Target, a TRASH domain-containing protein: MANAIDPVCGMTVDTTSTTLTAEFQGETFYFCAPGCKKAFEKDPTSYLQQEPQESQEQASSCSCCHPQQV

Starting antibody Fv: VH: EVQLVQSGAEVKKPGSSVKVSCKASGGSFYHFLVSWVRQAPGQGLEWMGGILLTIDRLNYAQKFQGRVTITADESTSTAYMELSSLRSEDTAVYYCARIATRPYAKTATSWGQGTLVTVSS VL: NFMLTQPHSVSESPGKTVTISCTRSSGSIGLEAVYWYQQRPGSAPTTVIYRNDKRPSGVPDRFSGSIDSSSNSASLTISGLKTEDEADYYCQSRESGSLIWVFGGGTKLTVL

Modelled complex:
Amino acid sequence: MANAIDPVCGMTVDTTSTTLTAEFQGETFYFCAPGCKKAFEKDPTSYLQQEPQESQEQASSCSCCHPQQV
Amino acid sequence: EVQLVQSGAEVKKPGSSVKVSCKASGGSFYHFLVSWVRQAPGQGLEWMGGILLTIDRLNYAQKFQGRVTITADESTSTAYMELSSLRSEDTAVYYCARIATRPYAKTATSWGQGTLVTVSS
Amino acid sequence: NFMLTQPHSVSESPGKTVTISCTRSSGSIGLEAVYWYQQRPGSAPTTVIYRNDKRPSGVPDRFSGSIDSSSNSASLTISGLKTEDEADYYCQSRESGSLIWVFGGGTKLTVL
Repeated sequence: MANAIDPVCGMTVDTTSTTLTAEFQGETFYFCAPGCKKAFEKDPTSYLQQEPQESQEQASSCSCCHPQQV
Repeated sequence: EVQLVQSGAEVKKPGSSVKVSCKASGGSFYHFLVSWVRQAPGQGLEWMGGILLTIDRLNYAQKFQGRVTITADESTSTAYMELSSLRSEDTAVYYCARIATRPYAKTATSWGQGTLVTVSS
Repeated sequence: NFMLTQPHSVSESPGKTVTISCTRSSGSIGLEAVYWYQQRPGSAPTTVIYRNDKRPSGVPDRFSGSIDSSSNSASLTISGLKTEDEADYYCQSRESGSLIWVFGGGTKLTVL
């Protein structure tokens, strides 16, 4: 039995009991409701961002200002 | 961190309504579950309702069903909670809070500073 | 529907370790993520643990969260206790299939 997190609403989904899925970049995503699946499919990358460019880095609010080249 | 800034304290008469605002300064409510929580004097935290704008979904606590309305204005990054038919028992501090729903978000849950609503005759 | 049960109060000396439990009455703890909030008197809550065991930026690493499936409980552990840790602590989780939040009753931590 396996569980996944719905990337839209943050709820836990039992992957063995749902038919609401989507494929993106070779990965299967699972959803608790059709509305979550629809929202994800319109813009999948927006739900998978780890560090959004402008909204998460206060010290690097300008995209032309490169964070230290390491 | 996004700051959640709430409207100021209010003194209300029984039977009236109050509308508390919560602005996400430097951020938005998109990709967040926004909840309204109250705390009566000397009591614990009580959930009132929440909204997930990404899919236009609302839930209200049964205790407040019919008296509470939660809305949001995406253009101003502001959420609202309106409580009608006020009673003295509704005297409390009202908080907004938001929780990220994206699985890889690094943003912590944020709380507003609270809004004291006093209901007295 | 479920409840989250916390001890009413806990106390411990500075420098020691305290654990605050949060027991879920039905359904498996931690499948819907558990959050921990700290509230000092007269202040808004702040988040000390999100998504079961993660610390927000600025929260000291002496705060940790864990899940114990055998007791169906979550725990907040605070090591190296400081007097500034004296506060009320709430656990919170969601109902499956809804946006509903459930809070524990809160635990008053006293640092003696």

The site takes in target P7 to T12, a largely uncharged stretch of loop and strand, together with helical C36 and the segment from S46 onward. The heavy chain covers target P7, V8, C9, C36, S46 to L48 and Q50, while the light chain meets target C9, M11 and T12. All structures and binding outcomes are computed, not measured. Antibody residues are labelled heavy or light and numbered sequentially along each chain. Each trial modifies the working design, the best so far, and is compared with it.

Trial 1. With heavy I55L + heavy P103A + light L99V introduced, predicted affinity falls sharply. In the working design, heavy I55 rests against target C36 and heavy P103 against target P7, while light L99 grazes target M11. The variant cannot be placed reliably. Losing proline may loosen CDR-H3, but its share of the loss is not isolated.

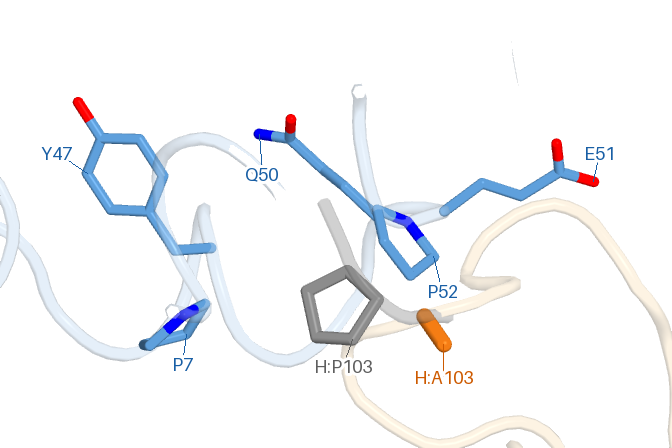
Heavy P103A near target P7 and Y47, with the old side chain gray, the new one orange and target residues blue, as in all close-ups. These views use one predicted model apiece and draw its polar contacts as dashes; the text counts only contacts that most of the models share.

Trial 2. It would seem that heavy H31Y + heavy T101G + light G97S leaves predicted affinity much lower. Heavy H31 lies against target S46 and Y47, and light G97 skims target M11. Heavy T101 hydrogen-bonds to the target V8 backbone and contacts C9. No dependable pose emerges, possibly because glycine removes that threonine side chain or because tyrosine fits poorly in place of histidine.

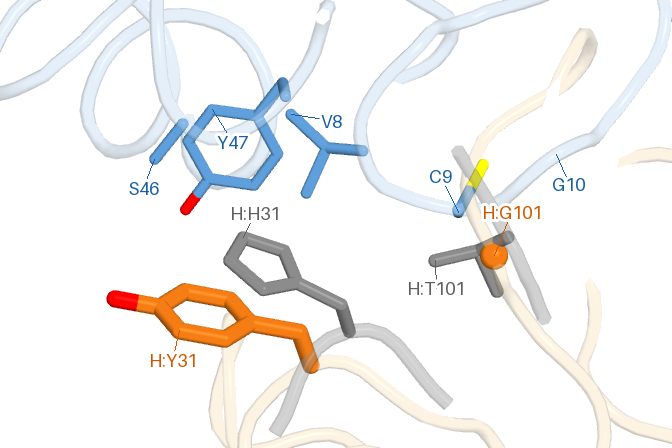
Heavy H31Y + heavy T101G laid onto the earlier pose, with target V8, C9, S46 and Y47.

Trial 3. In the heavy L52V + heavy R57L + heavy P103V variant, modelled recognition is far poorer than in the working design. The original residues respectively contact target C9, brush C32 and sit against P7. The new pose is uncertain, although a shorter side chain at heavy 52 and another proline replacement could both disturb the fit around the target loop.

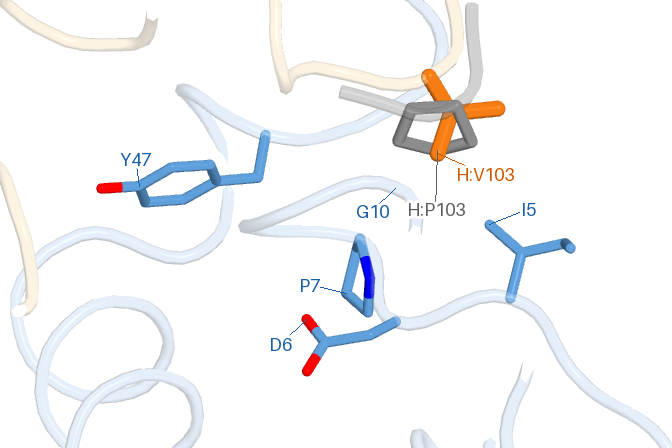
Heavy P103V with target D6, P7 and Y47.

Trial 4. With heavy T54P + light S57Y + light G97K in place, the antibody is predicted to outbind the working design. Heavy P54 keeps the threonine's contact with target Y47 but loses V8. Light K97 lies against target M11, which glycine only skimmed, and light Y57 gains glancing contacts with target Q53, E54 and Q56. Extra coverage or a stiffer CDR-H2 may account for the gain. All three mutations are carried forward.

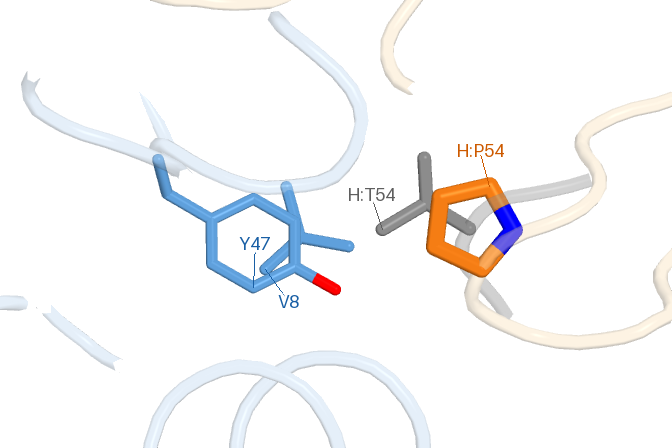
Heavy T54P with target V8 and Y47, the old antibody laid onto the new pose.

Trial 5. On this prediction, heavy H31I + heavy F32H + heavy Y104V would make binding much weaker. The rings of heavy H31, against target S46 and Y47, and heavy Y104, against target L48 and Q50, give way to branched aliphatic groups that may cover these surfaces poorly. Heavy F32 only brushes target E51 and E54 beforehand. The variant's own contacts are unresolved.

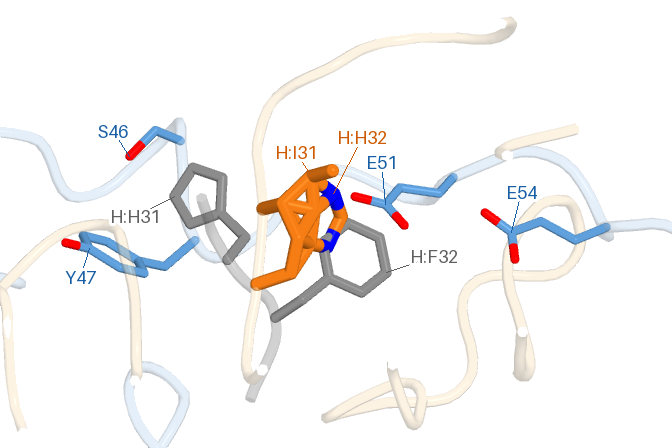
Heavy H31I + heavy F32H laid onto the earlier pose, with target S46, Y47, E51 and E54.

Trial 6. With heavy R102Y + light R94T introduced, computed affinity drops steeply. Heavy R102 hydrogen-bonds to the target S46 backbone, lies against Y47 and forms a salt bridge with E51. Light R94 bonds to the target C9 backbone and contacts M11. Neither replacement offers arginine's charge or flexible reach, which may be why no reliable pose is found.

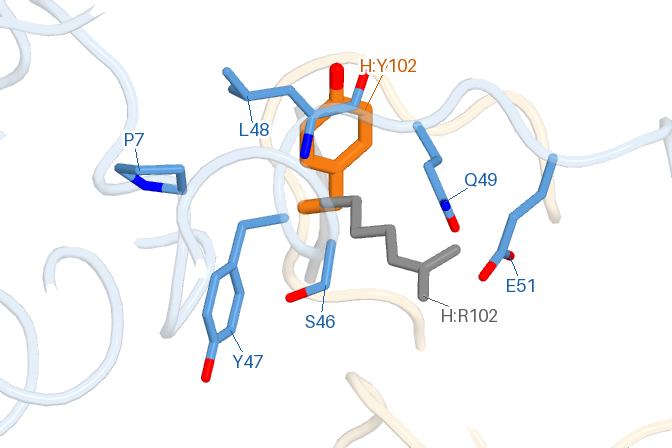
Heavy R102Y laid onto the earlier pose, with target S46, Y47 and E51.

Trial 7. It would seem that heavy T101A + heavy A108V leaves modelled affinity far lower. Heavy A101 contacts target V8 and C9 but lacks the hydrogen bond, and heavy V108 newly grazes target E51. The pose shifts, parting heavy R102 from target Y47 and heavy P103 from target P7. New contacts, including a salt bridge from heavy R98 to target E51, do not compensate. The threonine hydroxyl may help hold CDR-H3 in register.

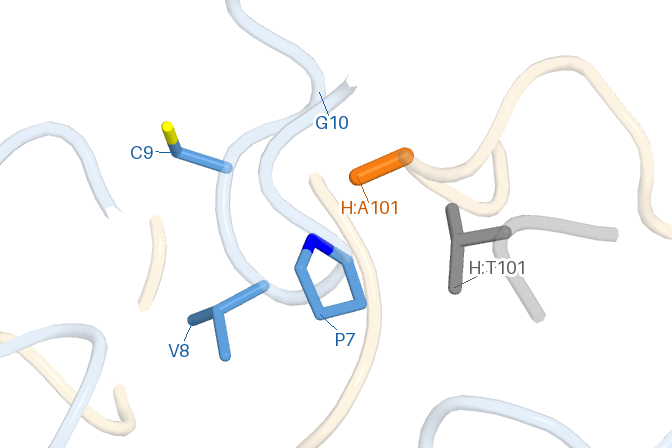
Heavy T101A with target P7, V8, C9 and G10.

Trial 8. In the heavy P54R + heavy R102G + light Y57F variant, predicted recognition is much poorer. Heavy P54 and heavy R102 both lie against target Y47 in the working design, whereas light Y57 is peripheral. The variant has no trustworthy pose. Glycine cannot reproduce the arginine's packing or its salt bridge to target E51, a plausible cause.

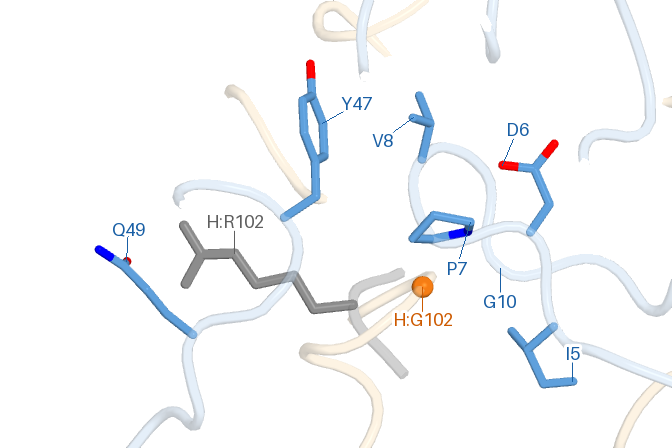
Heavy R102G laid onto the earlier pose, with target P7, Y47 and Q49.

Trial 9. With heavy I99E + light E32Q in place, the antibody appears in the model to outbind the working design. Light Q32 retains the glutamate's contact with target M11 and hydrogen bond to the T12 backbone, and adds packing against T12. The pose shifts, and light L99 settles against target M11. A neutral amide may suit this uncharged strand better, although heavy 99, which makes no steady contact before or after, could contribute indirectly. Both mutations are kept.

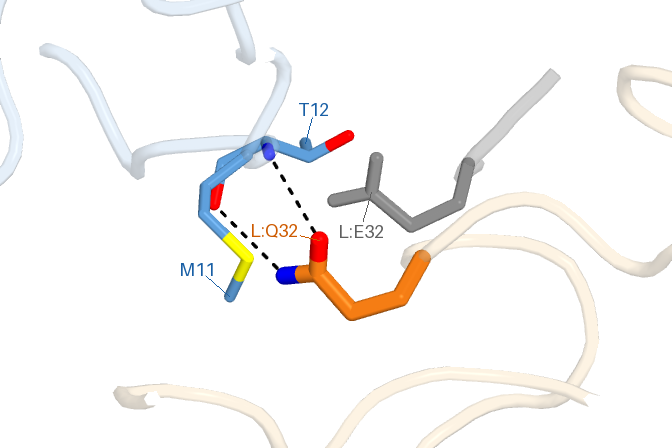
Light E32Q with target M11 and T12.

Trial 10. On this prediction, heavy T101Y + light E95M would make binding far weaker. Light E95 only brushes target M11, so suspicion falls on heavy T101, which sits against target C9 and bonds to the V8 backbone. Tyrosine carries its hydroxyl much farther out and may be too large here, but there is no reliable pose to confirm this.

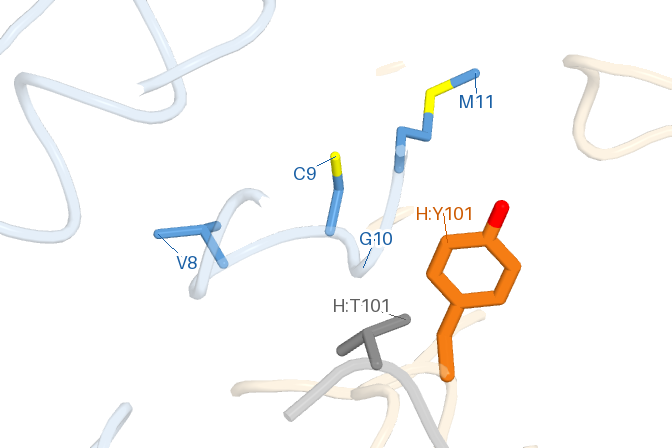
Heavy T101Y with target V8, C9, G10 and M11.

Trial 11. With heavy F32H + heavy T101V + heavy T107K introduced, predicted affinity falls. Heavy V101 preserves threonine's shape and the target C9 contact, but not the hydrogen bond. Heavy 107 goes from grazing target P52 to contacting E54 and salt-bridging E51, while heavy 32 stays marginal. The pose shifts, drawing heavy P54 off target Y47 and heavy I55 off target G35 and C36. These losses apparently outweigh the new charge pair.

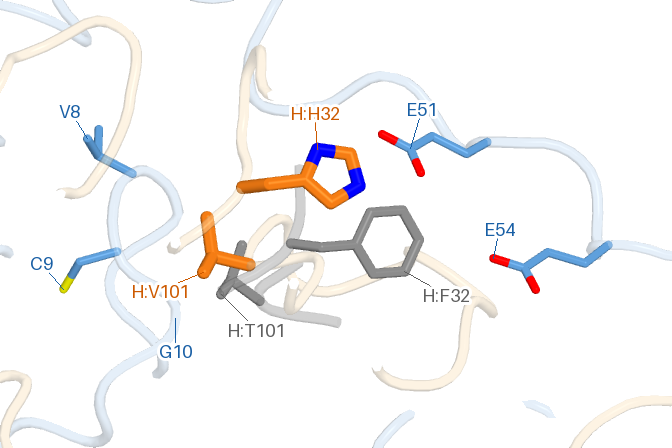
Heavy T101V + heavy F32H with target V8, C9, E51 and E54.

Trial 12. It would seem that heavy F32A + light R94K + light S96E leaves computed affinity higher. Heavy A32 gives up a faint contact with target E54, light K94 keeps target M11 but loses the C9 hydrogen bond, and light 96 still only skims target M11 and T12. Elsewhere, heavy H31 gains a hydrogen bond to target S46 and heavy P54 reaches target V8, while heavy R98 loses a salt bridge to target E54 and heavy Y104 leaves target Q50. These mixed changes do not clearly explain the gain. All three mutations enter the working design.

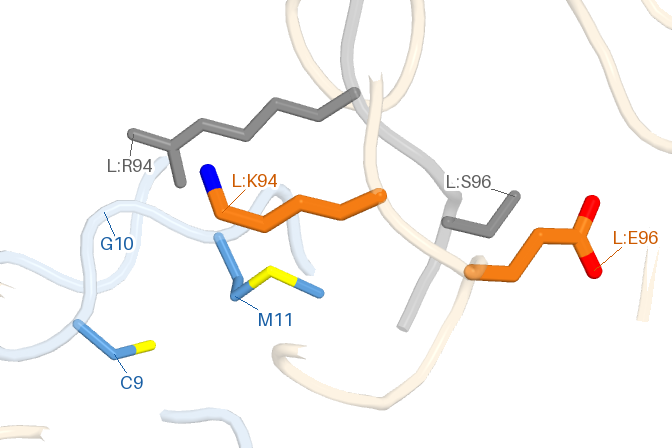
Light R94K + light S96E with target C9, G10 and M11.

Trial 13. In the heavy S28N + heavy I55E + heavy T101A variant, modelled recognition is far poorer than in the working design. Heavy S28 scarcely reaches target E51, but heavy I55 covers target G35 and C36, a nonpolar patch probably unsuited to a carboxylate. Alanine also removes the heavy T101 hydroxyl beside target V8. The variant cannot be positioned with confidence.

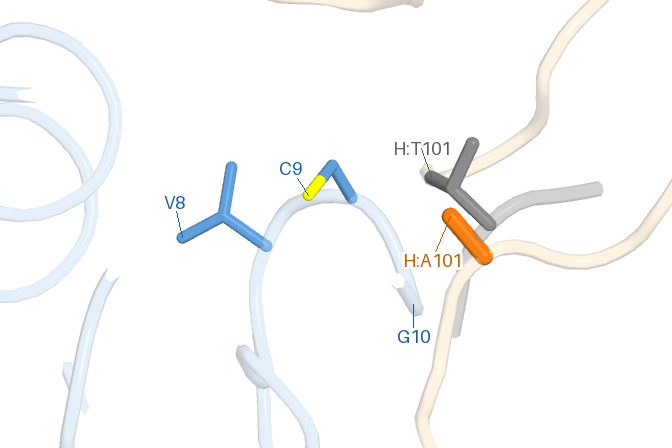
Heavy T101A with target V8, C9 and G10.

Trial 14. With heavy R102S + heavy Y104S + light L99N in place, the antibody is predicted to underperform the working design by a wide margin. Heavy S102 loses the bonds to target S46 and E51 and only grazes Y47, and heavy S104 retains little contact with target L48. Light N99 keeps target M11 and adds a hydrogen bond to the C9 backbone, but the pose shifts and light L31 loses its bond to target T12. The serines seem too small to fill the vacated space.

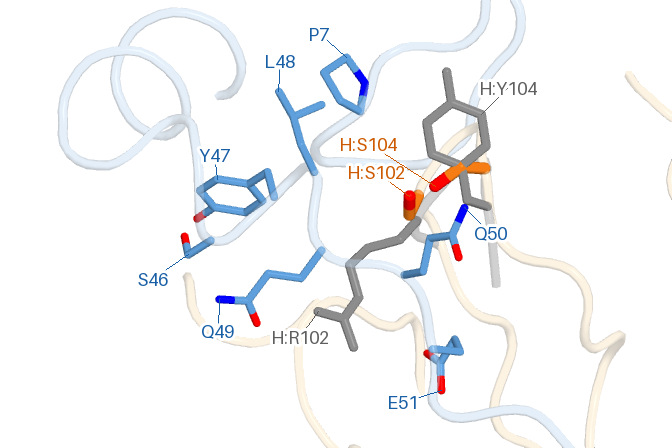
Heavy R102S + heavy Y104S with target S46, Y47, L48 and E51.

Trial 15. On this prediction, heavy A100D + light E96H would make binding weaker. Heavy A100 rests against target E51, so aspartate brings two negative charges together, and repulsion is a likely cause. Light H96 also loses faint contacts with target M11 and T12, and light L31 no longer packs against target T12.

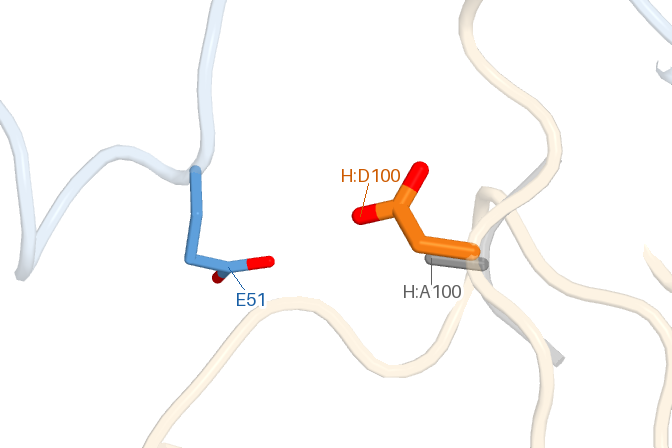
Heavy A100D with target E51.

Trial 16. With heavy R102F + light L31A introduced, expected affinity falls greatly. Heavy F102 lies against target Y47, Q49 and E51 but forms neither the S46 hydrogen bond nor the E51 salt bridge. Light A31 merely brushes target T12, where leucine made both packing contact and a backbone hydrogen bond, and heavy Y104 leaves target L48. Aromatic bulk seems a poor substitute for arginine, although either mutation could be responsible.

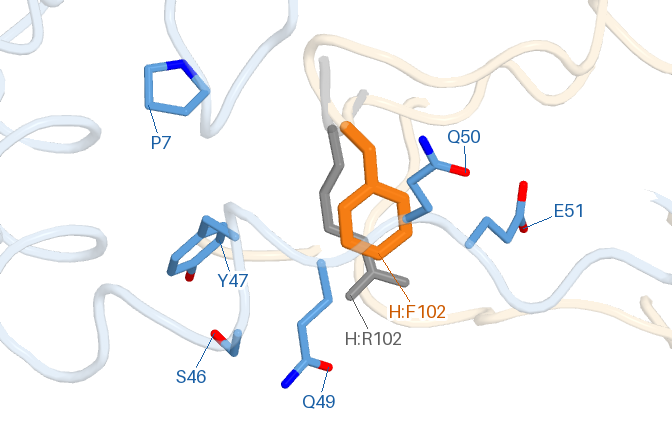
Heavy R102F with target S46, Y47, Q49 and E51.

Trial 17. It would seem that heavy R102N + heavy P103W + light Q32Y leaves predicted affinity much lower. The mutations replace the arginine spanning target S46, Y47 and E51, the proline against target P7 and the glutamine on target M11 and T12. No dependable pose results, so lost charge pairing and crowding by the new rings remain conjectures.

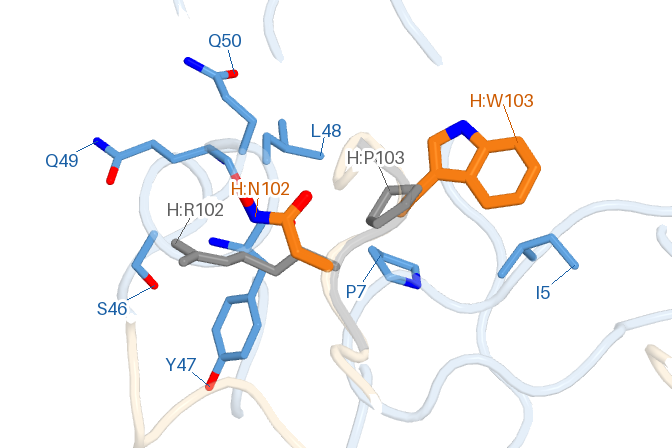
Heavy R102N + heavy P103W with target P7, S46, Y47 and L48.

The best design is that of trial 12, carrying heavy F32A + T54P + I99E and light E32Q + S57Y + R94K + S96E + G97K. It is predicted to bind far better than the start, and its interface is modelled with confidence.

Final design: VH: EVQLVQSGAEVKKPGSSVKVSCKASGGSFYHALVSWVRQAPGQGLEWMGGILLPIDRLNYAQKFQGRVTITADESTSTAYMELSSLRSEDTAVYYCAREATRPYAKTATSWGQGTLVTVSS VL: NFMLTQPHSVSESPGKTVTISCTRSSGSIGLQAVYWYQQRPGSAPTTVIYRNDKRPYGVPDRFSGSIDSSSNSASLTISGLKTEDEADYYCQSKEEKSLIWVFGGGTKLTVL

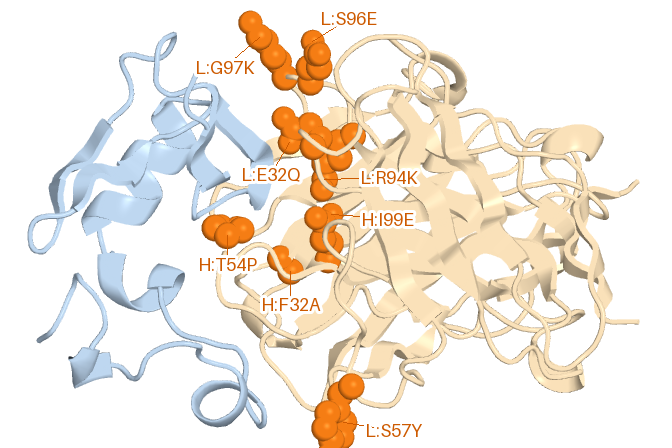
The final complex, with the target pale blue, the antibody pale orange and side chains that differ from the start as orange spheres.

Because mutations always come in groups, preferences at single positions are inferences. The predictions most consistently favor an intact CDR-H3 core: a small hydroxyl-bearing threonine at heavy 101 for target V8 and C9, a long cationic arginine at heavy 102 for target S46, Y47 and E51, and proline at heavy 103 against target P7. Around it, they favor rings at heavy H31 and heavy Y104 for target S46 to L48, and nonpolar heavy L52, P54 and I55 over target V8, C9, G35, C36 and Y47.

On the light chain, the predictions favor covering target M11 and T12 with uncharged light L31, Q32 and L99 and a long side chain at light 94, where lysine serves without arginine's hydrogen bond. They disfavor acidic residues at heavy 100, beside target E51, or at heavy 55, over target G35 and C36. They also disfavor trading core contacts for new ones at the rim, since every predicted gain leaves heavy 101 to 104 unchanged.